The target is the YqcC family protein from Shewanella.

Target sequence: MPYTSVLLLLNELEHALHRAGLWHSVAPKPQALASTAPFCCDTMSFDAWLQFIFLPRFTALLESGQPLPAMALAPMAEHVWGQQVEFAELISVITRLDDAVNAA

Starting nanobody binder (numbered sequentially, as is the target): QVQLVESGGGLVQAGGSLRLSCAASGFTHTGSYDAWYRQAPGKEREWVAAIETVFGEMKYADSVKGRFTISRDNAKNTVYLQMNSLKPEDTAVYYCYVWYYDEYWGQGTQVTVSA

Backbone model:
């Protein structure tokens, strides 16, 4: 399993989003997915982007066995949550995920 | 402190080509969101093309698909916009945009396409 540690971190990210109260019950409208902004930030929250776009697409990428891209989620996580101590664990998980992906 | 230096603009006849460059400094290369916008006189700034950092997907406005190509040289921290088959309606100031902890804009480079 060439990406086991990354898969575990994706699972940890999902759990961290739940613990932070940031897991959504309703998906964004299809039009929101057509955003041209970074992380669709003009049409959805970063946590919604993580849940509905990043997690499904990145899991599929890992399962395909294709080489992983360079990844930088932590800059956005710091931007949206960096001044709020209650999200420090979530930022930590995202930072570790970036590191694991970029080391693979 | 991120700095963006744009180059490659100028005057070109319709049907011609130009290559814009945007060299970034002041951030760690692990990927960023990189884009080009343009603004013609009297018009709103419009998005032209982007490279999404996580999946590396290149996206283009409908008005430039098939004519413009965005690319990135990660070793040089530079984003390019290759503009082919230029039309007078492509005349605008072109702005480099980078997202890395915050948004950053270049000062713009003029592209003028004569008939």
């Amino acid at each position: 399993m060439p990406y086991t540690s990354v898969l575990l971190l994706l699972n940890e990210l999902e759990h961290a989003l739940h613990r932070a109260g940031l897991w959504h019950s309703v998906a964004p409208k299809p039009q929101a997915l057509a955003s041209t902004a970074p992380f669709c930030c003009d049409t959805m929250s970063f946590d919604a982007w993580l849940q509905f776009i990043f997690l499904p697409r990145f899991t599929a990428l890992l399962e395909s066995g294709q080489p992983l891209p360079a990844m930088a989620l932590a800059p956005m996580a710091e931007h949206v949550w960096g001044q709020q101590v209650e999200f420090a664990e979530l930022i930590s998980v995202i930072t570790r995920l970036d590191d694991a992906v970029n080391a693979a | 402190q991120v700095q963006l230096v744009e180059s490659g603009g100028g005057l070109v006849q319709a049907g011609g080509s130009l290559r814009l460059s945007c060299a970034a400094s002041g951030f760690t290369h692990t990927g960023s969101y990189d884009a080009w916008y343009r603004q013609a006189p009297g018009k709103e700034r419009e998005w032209v093309a982007a490279i999404e950092t996580v999946f590396g997907e290149m996206k283009y406005a409908d008005s430039v698909k098939g004519r413009f190509t965005i690319s990135r040289d990660n070793a040089k921290n530079t984003v390019y916009l290759q503009m082919n088959s230029l039309k007078p309606e492509d005349t605008a100031v072109y702005y480099c945009y980078v997202w890395y902890y915050d948004e950053y804009w270049g000062q713009g480079t003029q592209v003028t396409v004569s008939a």

All structures and binding outcomes described here are computed predictions, and none comes from an experiment.

## Variant 1: F55M/W99L

In the starting binder, the initial reference, CDR2 Phe55 packs against target Phe54, Arg57 and Phe58, and CDR3 Trp99 against target Pro38, Phe39, Met76 and His79. With F55M/W99L, the binder is predicted to bind less readily, and the reference stands. The variant cannot be placed reliably on the target. Losing two aromatic side chains probably reduces packing, although their effects cannot be separated.

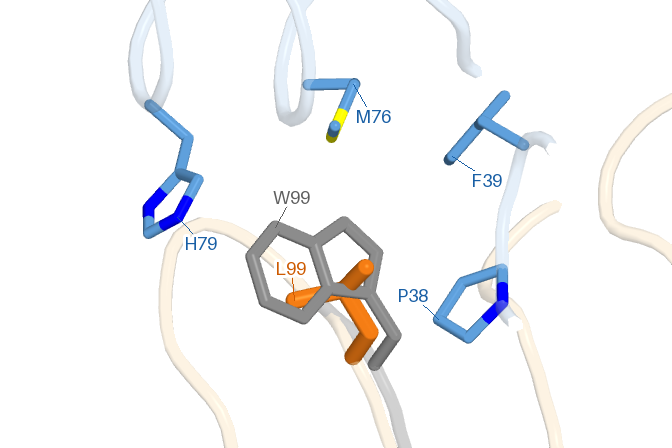
W99L beside target Pro38, Phe39, Met76 and His79, with the old side chain gray, the new one orange and target residues blue. In every panel, a dashed line is a polar contact in that particular model; some don't hold up in repeat predictions, and the text doesn't count them.

## Variant 2: Y33W/T53H/Y101M

Binder Tyr33 (CDR1) hydrogen-bonds to the backbone of target Thr36 and rests on Ala37 and Pro38. Binder Thr53 (CDR2) contacts target Phe39, and Tyr101 (CDR3) contacts target Pro75 and Glu78. Adding these mutations should make binding much weaker, so none is kept. The binding geometry is uncertain, but loss of the Tyr33 hydroxyl or crowding by histidine could contribute.

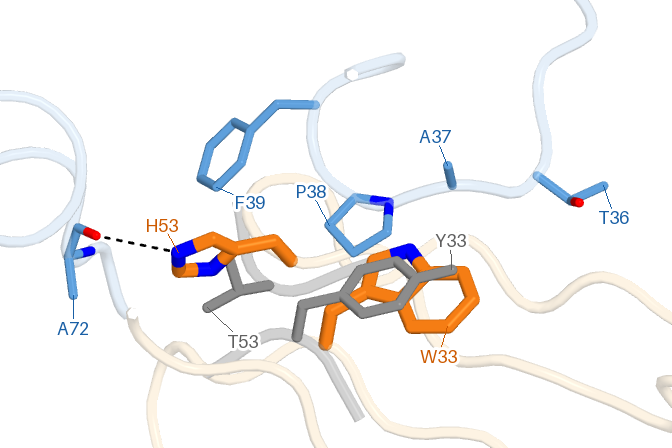
Y33W and T53H with target Thr36, Ala37, Pro38, Phe39 and Ala72.

## Variant 3: Y33R/Y97K

Binder Tyr33 lies against target Thr36 to Pro38, while Tyr97 in CDR3 only grazes Pro38. The pair is predicted to weaken binding greatly and is discarded. No dependable complex emerges. Two flexible, positively charged side chains are plausibly a poor match for this uncharged stretch.

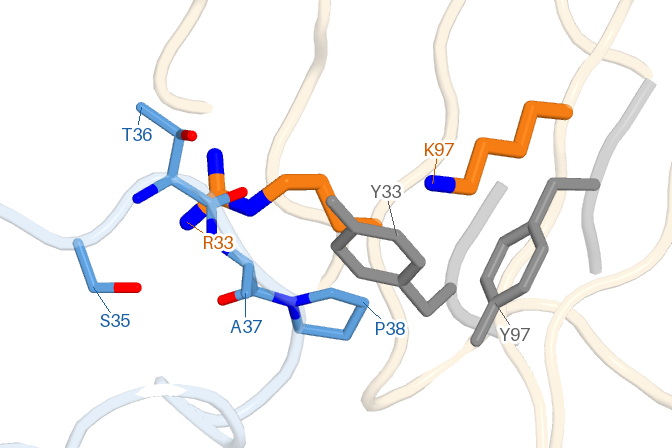
Y33R and Y97K with target Ser35, Thr36, Ala37 and Pro38.

## Variant 4: E57N/Y97D/Y101F

Binder Glu57 (CDR2) forms a salt bridge with target Arg57, Tyr97 brushes target Pro38, and Tyr101 lies on target Pro75 and Glu78. In this variant, the modelled interaction is greatly weakened, leaving the reference unchanged. Its contacts are unresolved. Asparagine cannot keep the salt bridge, and aspartate puts a charge near a nonpolar proline ring, so either may be costly.

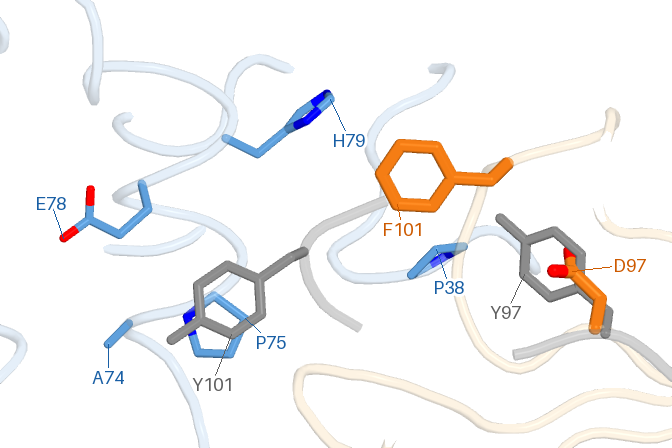
Y101F and Y97D, laid onto the earlier design's pose, with target Pro38, Ala74, Pro75, Glu78 and His79.

## Variant 5: T53P

Binder Thr53 sits in CDR2 against target Phe39. T53P is predicted to be strongly affinity-enhancing, and the variant becomes the reference. Proline keeps the Phe39 contact, while binder Lys59 gains a hydrogen bond to the backbone of target Leu33 and binder Trp99 loses its packing on Phe39. Proline offers a nonpolar ring to the aromatic side chain and restricts the backbone, which may hold CDR2 in a favorable shape.

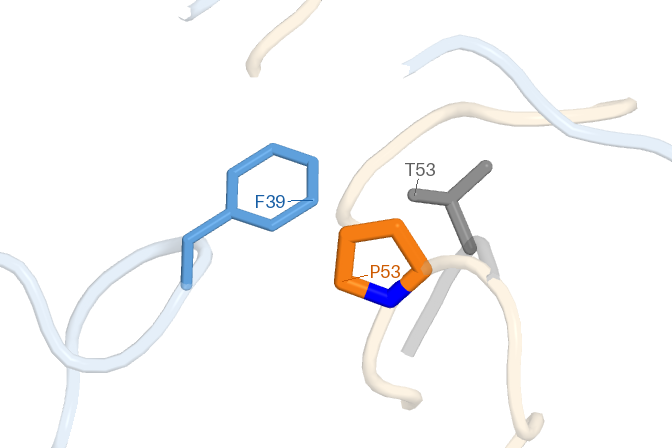
T53P beside target Phe39.

## Variant 6: V54I

In the reference, CDR2 Val54 packs against target Phe54, Phe58 and Met71. The computed effect of V54I on binding is neutral, and valine is retained. Isoleucine keeps Phe54 and Met71 and reaches Phe39, Ala72 and Leu73, but leaves Phe58. This hydrophobic patch seems to accommodate either branched side chain without rewarding the larger one.

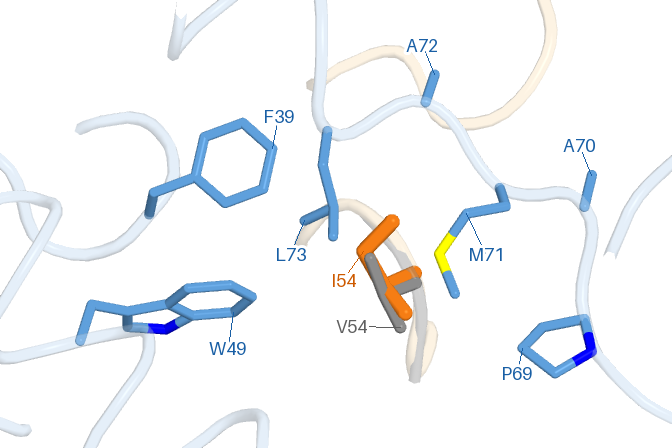
V54I among target Phe39, Trp49, Pro69, Ala70, Met71, Ala72 and Leu73.

## Variant 7: T30S

Binder Thr30, in CDR1, rests on target Ala70. With T30S, the binder is expected to bind about as before, and the reference stays. Serine makes only a glancing contact with Ala70, suggesting that the threonine methyl group contributes little.

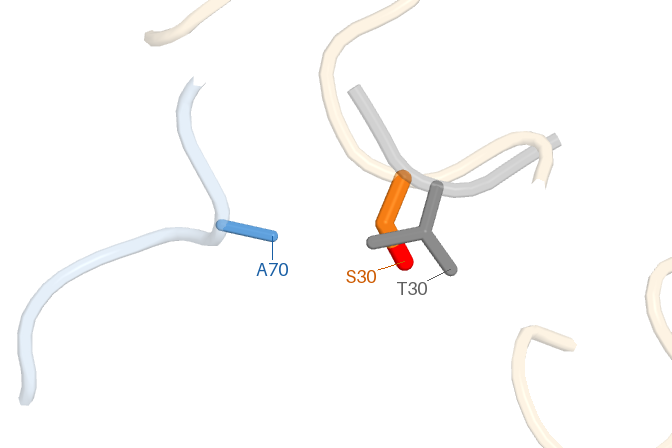
T30S beside target Ala70.

## Variant 8: S32L/E103D

Neither binder Ser32 (CDR1) nor Glu103 (CDR3) makes a persistent contact with the target. Adding S32L/E103D should make binding tighter, and both mutations enter the reference. Leu32 just reaches target Ala72, and Asp103 has no stable partner on the target. These contacts do little to explain the gain, which cannot be assigned to either mutation.

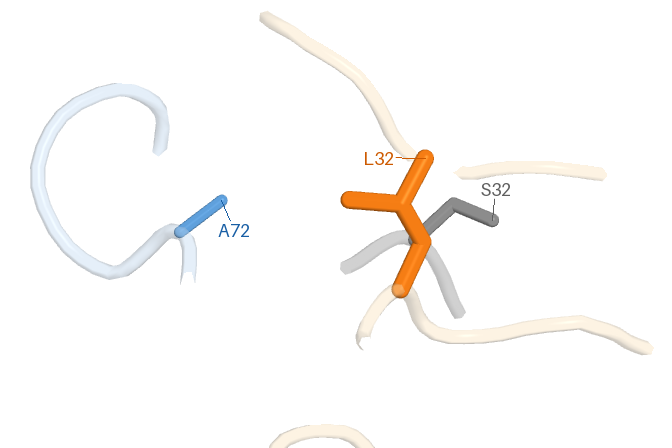
S32L beside target Ala72.

## Variant 9: T30I/Y33R

Binder Thr30 contacts target Ala70, and Tyr33 covers target Thr36 to Pro38 while hydrogen-bonding to the Thr36 backbone. The combination is predicted to weaken binding sharply and is dropped. The variant's position on the target is uncertain. As in variant 3, arginine may be unable to replace the flat tyrosine ring, though T30I could also contribute.

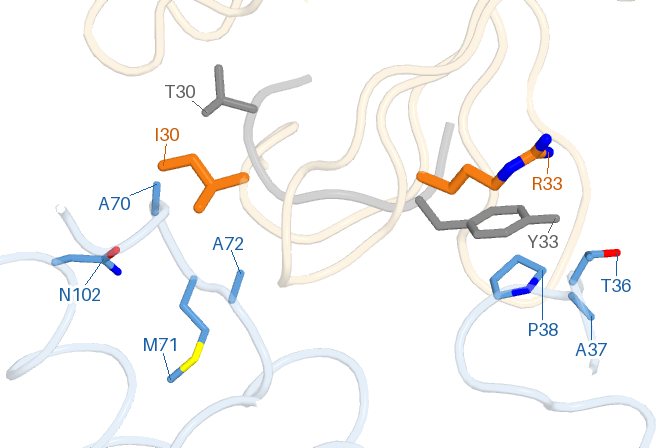
Y33R and T30I with target Thr36, Ala37, Pro38, Ala70, Met71, Ala72 and Asn102.

## Variant 10: E57D/W99L

In the current reference, binder Glu57 only skims target Arg57, while Trp99 spans target Pro38, Phe39, Met76 and His79. In the E57D/W99L variant, the modelled interaction is weakened, and neither mutation is kept. Asp57 forms a salt bridge with Arg57 and binder Val54 gains target Leu73, but Leu99 reaches only Pro38 and Phe39. The lost packing on Met76 and His79 probably outweighs these gains, consistent with variant 1.

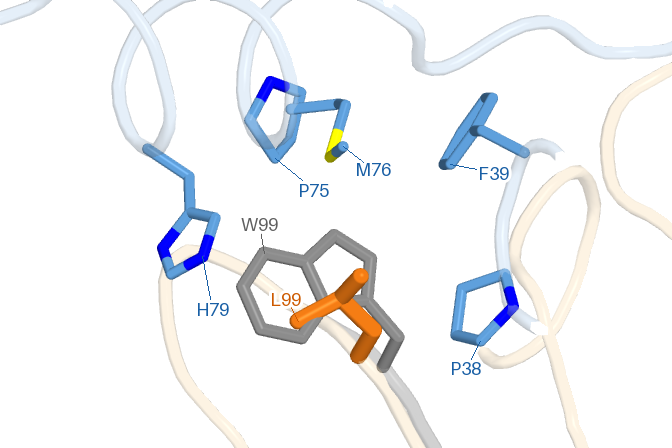
W99L with target Pro38, Phe39, Pro75, Met76 and His79.

## Variant 11: L32R/F55W

Binder Leu32 lightly touches target Ala72, and Phe55 lies against target Phe54, Arg57 and Phe58. L32R/F55W is predicted to be strongly affinity-reducing, so the reference holds. Arg32 finds no lasting contact, whereas Trp55 keeps the partners of phenylalanine. Binder Val54 gains target Trp49, but in CDR3, Trp99 loses target His79 and Tyr101 loses target Glu78. The larger ring may shift the binder at the expense of CDR3, although an effect of arginine is not excluded.

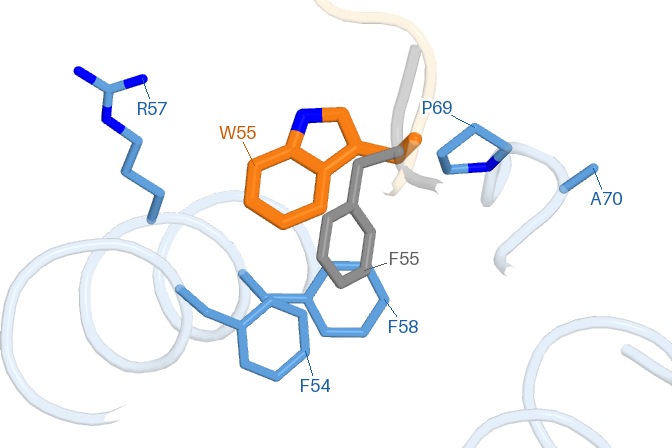
F55W, with the old binder laid onto the new pose, near target Phe54, Arg57, Phe58, Pro69 and Ala70.

## Variant 12: Y33D/F55L/E57S

Binder Tyr33 engages target Thr36 to Pro38, Phe55 engages target Phe54, Arg57 and Phe58, and Glu57 sits at the edge of target Arg57. The computed effect on binding is strongly negative, and the variant is set aside. No reliable binding mode is obtained. Removing aromatic rings from two separate patches is a likely cause.

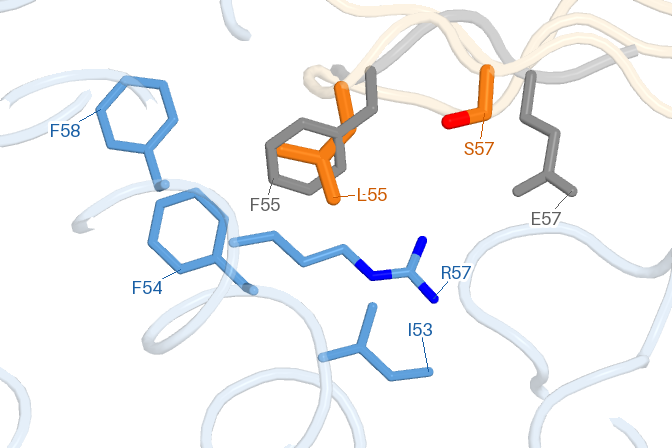
F55L and E57S with target Ile53, Phe54, Arg57 and Phe58.

## Variant 13: D102G

Binder Asp102, in CDR3, has no consistent contact with the target. With D102G, the binder is predicted to bind much as before, and aspartate is retained. Glycine likewise has no target partner, although binder Trp99 picks up target Pro75. The acidic side chain appears dispensable.

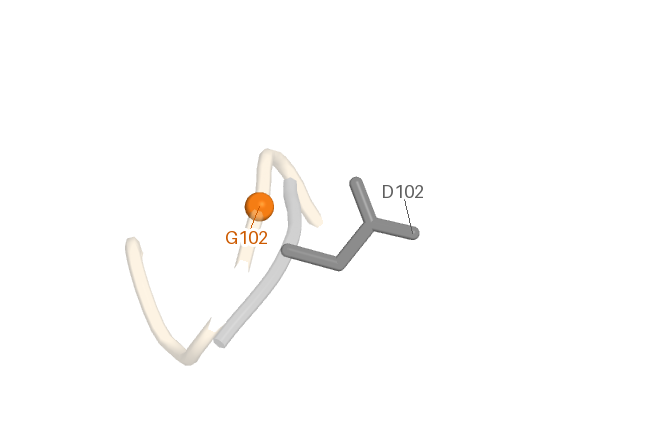
D102G, with no target residue close enough to be drawn.

## Variant 14: T30I/F55W

Binder Thr30 rests on target Ala70, and Phe55 on target Phe54, Arg57 and Phe58. Adding T30I/F55W should make binding much weaker, and the reference is unchanged. Ile30 loses Ala70, while Trp55 keeps the old contacts and adds target Pro69. Binder Val54 trades target Phe58 for Phe39 and a backbone-to-backbone hydrogen bond with Ala72. Binder Tyr33 loses target Ala37, and target His79 passes from binder Trp99 to Tyr101. Both F55W variants thus separate Trp99 from His79, which suggests that the bulkier ring disturbs the fit, though it is never tested alone.

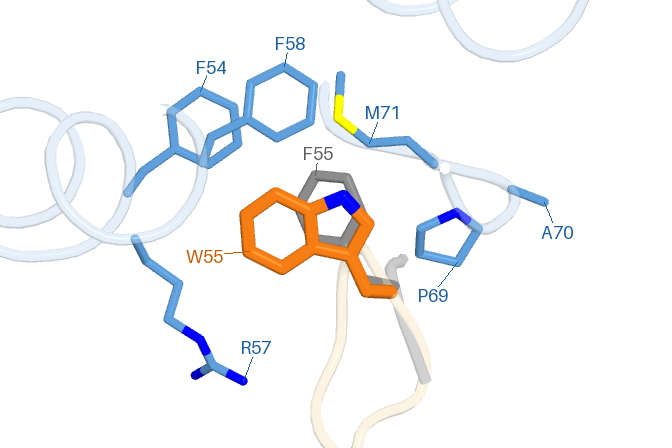
F55W, with the old binder laid onto the new pose, near target Phe54, Arg57, Phe58, Pro69, Ala70 and Met71.

## Variant 15: F55Q/K59V/Y100I

Binder Phe55 contacts target Phe54, Arg57 and Phe58, CDR2 Lys59 hydrogen-bonds to the backbone of target Leu33, and CDR3 Tyr100 packs against target Pro75. The three mutations are predicted to weaken binding greatly and are not carried forward. The arrangement of the complex is uncertain. Polar glutamine may suit the aromatic patch poorly, valine has no side-chain hydrogen-bond donor, and isoleucine offers no flat face to the proline.

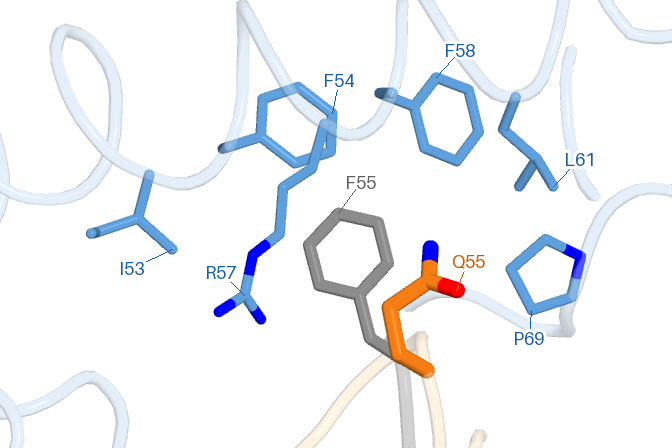
F55Q, laid onto the earlier design's pose, with target Ile53, Phe54, Arg57, Phe58, Leu61 and Pro69.

## Variant 16: P53G

Binder Pro53 packs against target Phe39. In the P53G variant, the modelled interaction is greatly weakened, so proline stays. The binder no longer settles into a well-defined position. Glycine removes the side chain and frees the backbone, supporting the inference that this position supplies packing, loop rigidity or both.

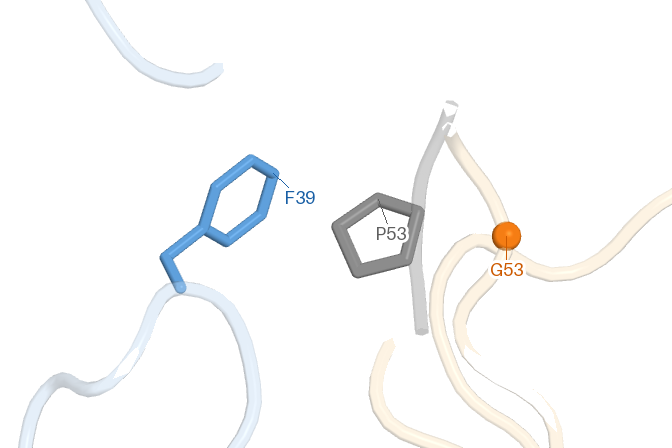
P53G beside target Phe39.

## Variant 17: H29I/T30S/D34V

Of these three CDR1 residues, Thr30 contacts target Ala70, while His29 and Asp34 have no steady partner on the target. The combination is predicted to be affinity-enhancing and becomes the reference. Ser30 only brushes Ala70, and neither Ile29 nor Val34 forms a stable target contact, so the contacts do not explain the gain. T30S alone was neutral in an earlier reference, which hints that the two hydrophobic residues help indirectly, perhaps by shaping CDR1.

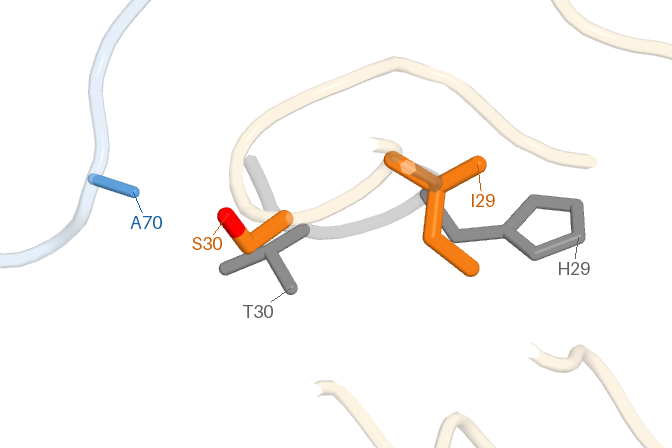
T30S and H29I near target Ala70.

## Variant 18: Y33L

Binder Tyr33 hydrogen-bonds to the backbone of target Thr36 and packs against Ala37 and Pro38. The computed effect of Y33L on binding is strongly negative, and tyrosine is retained. Leucine contacts only Pro38, and binder Tyr97 loses its own packing on that residue. Hydrophobicity alone appears insufficient here, where tyrosine supplies both a broad ring and a hydroxyl that reaches the target backbone.

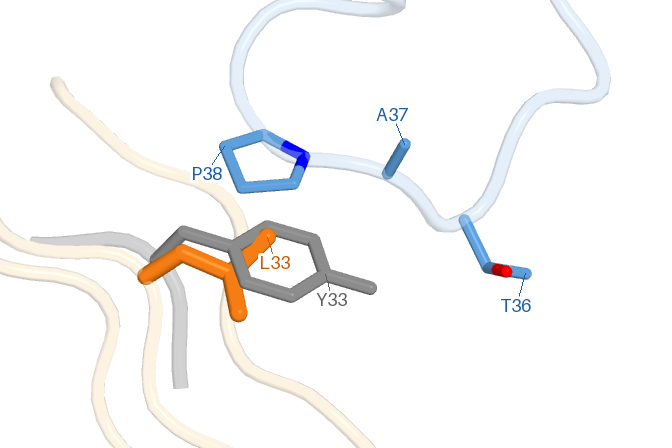
Y33L with target Thr36, Ala37 and Pro38.

## Variant 19: Y100F

Binder Tyr100 lies against target Pro75. With Y100F, the binder is expected to bind about as readily as before, and the reference is kept. Phenylalanine preserves the Pro75 contact, so the ring probably matters more than the hydroxyl.

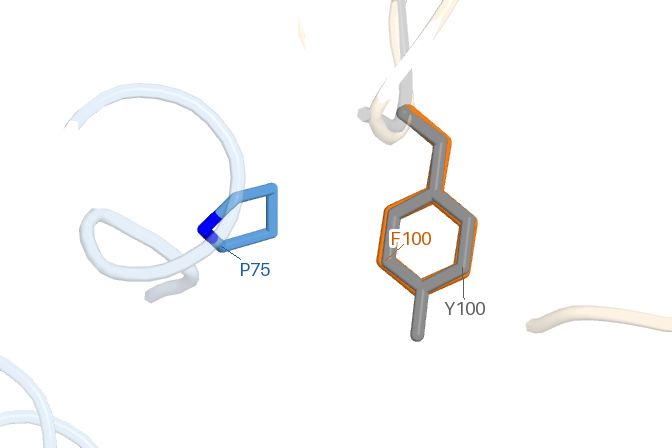
Y100F beside target Pro75.

## Final design and target preferences

The best design is variant 17, which carries H29I/T30S/S32L/D34V/T53P/E103D relative to the start. It is predicted to bind far better than the starting binder, and its interface is modelled with confidence.

Final sequence: QVQLVESGGGLVQAGGSLRLSCAASGFTISGLYVAWYRQAPGKEREWVAAIEPVFGEMKYADSVKGRFTISRDNAKNTVYLQMNSLKPEDTAVYYCYVWYYDDYWGQGTQVTVSA

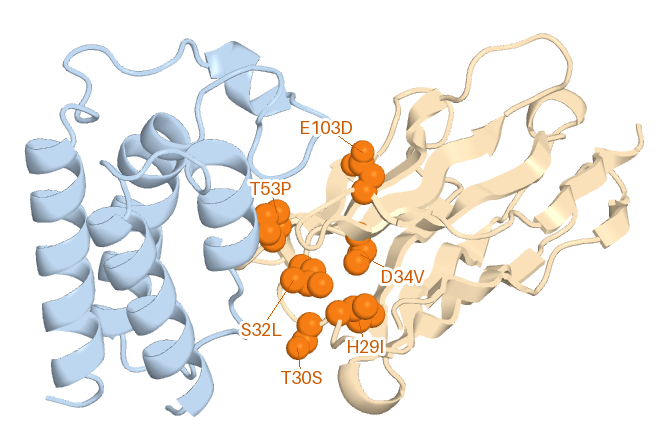
The whole final complex, with the target pale blue, the binder pale orange and side chains that differ from the start as orange spheres.

The predictions favor a largely aromatic and nonpolar binder surface, supported by hydrogen bonds to the target backbone. At target Thr36 to Pro38, they favor binder Tyr33 for its ring and hydroxyl, flanked by framework Trp47 on Thr36 and Tyr97 on Pro38. At target Phe39, they favor proline at binder position 53, well ahead of threonine or glycine. Its arrival also brings the hydrogen bond from binder Lys59 to target Leu33.

The patch around target Phe54, Phe58 and Met71 accepts valine or isoleucine at binder position 54, with phenylalanine the preferred residue at 55. In CDR3, the predictions favor Trp99 spanning target Pro38, Met76 and His79, either tyrosine or phenylalanine at 100 against target Pro75, and Tyr101 on target Pro75 and Glu78. Binder Ile29, Leu32, Val34 and Asp103 accompany predicted gains, but only in combinations and with little direct contact.

The predictions argue most directly against leucine at binder position 33 and glycine at 53. Charged residues at 33 or 97, isoleucine at 30, replacements for Phe55 and leucine at 99 also appear best avoided, although that evidence comes only from combined mutations.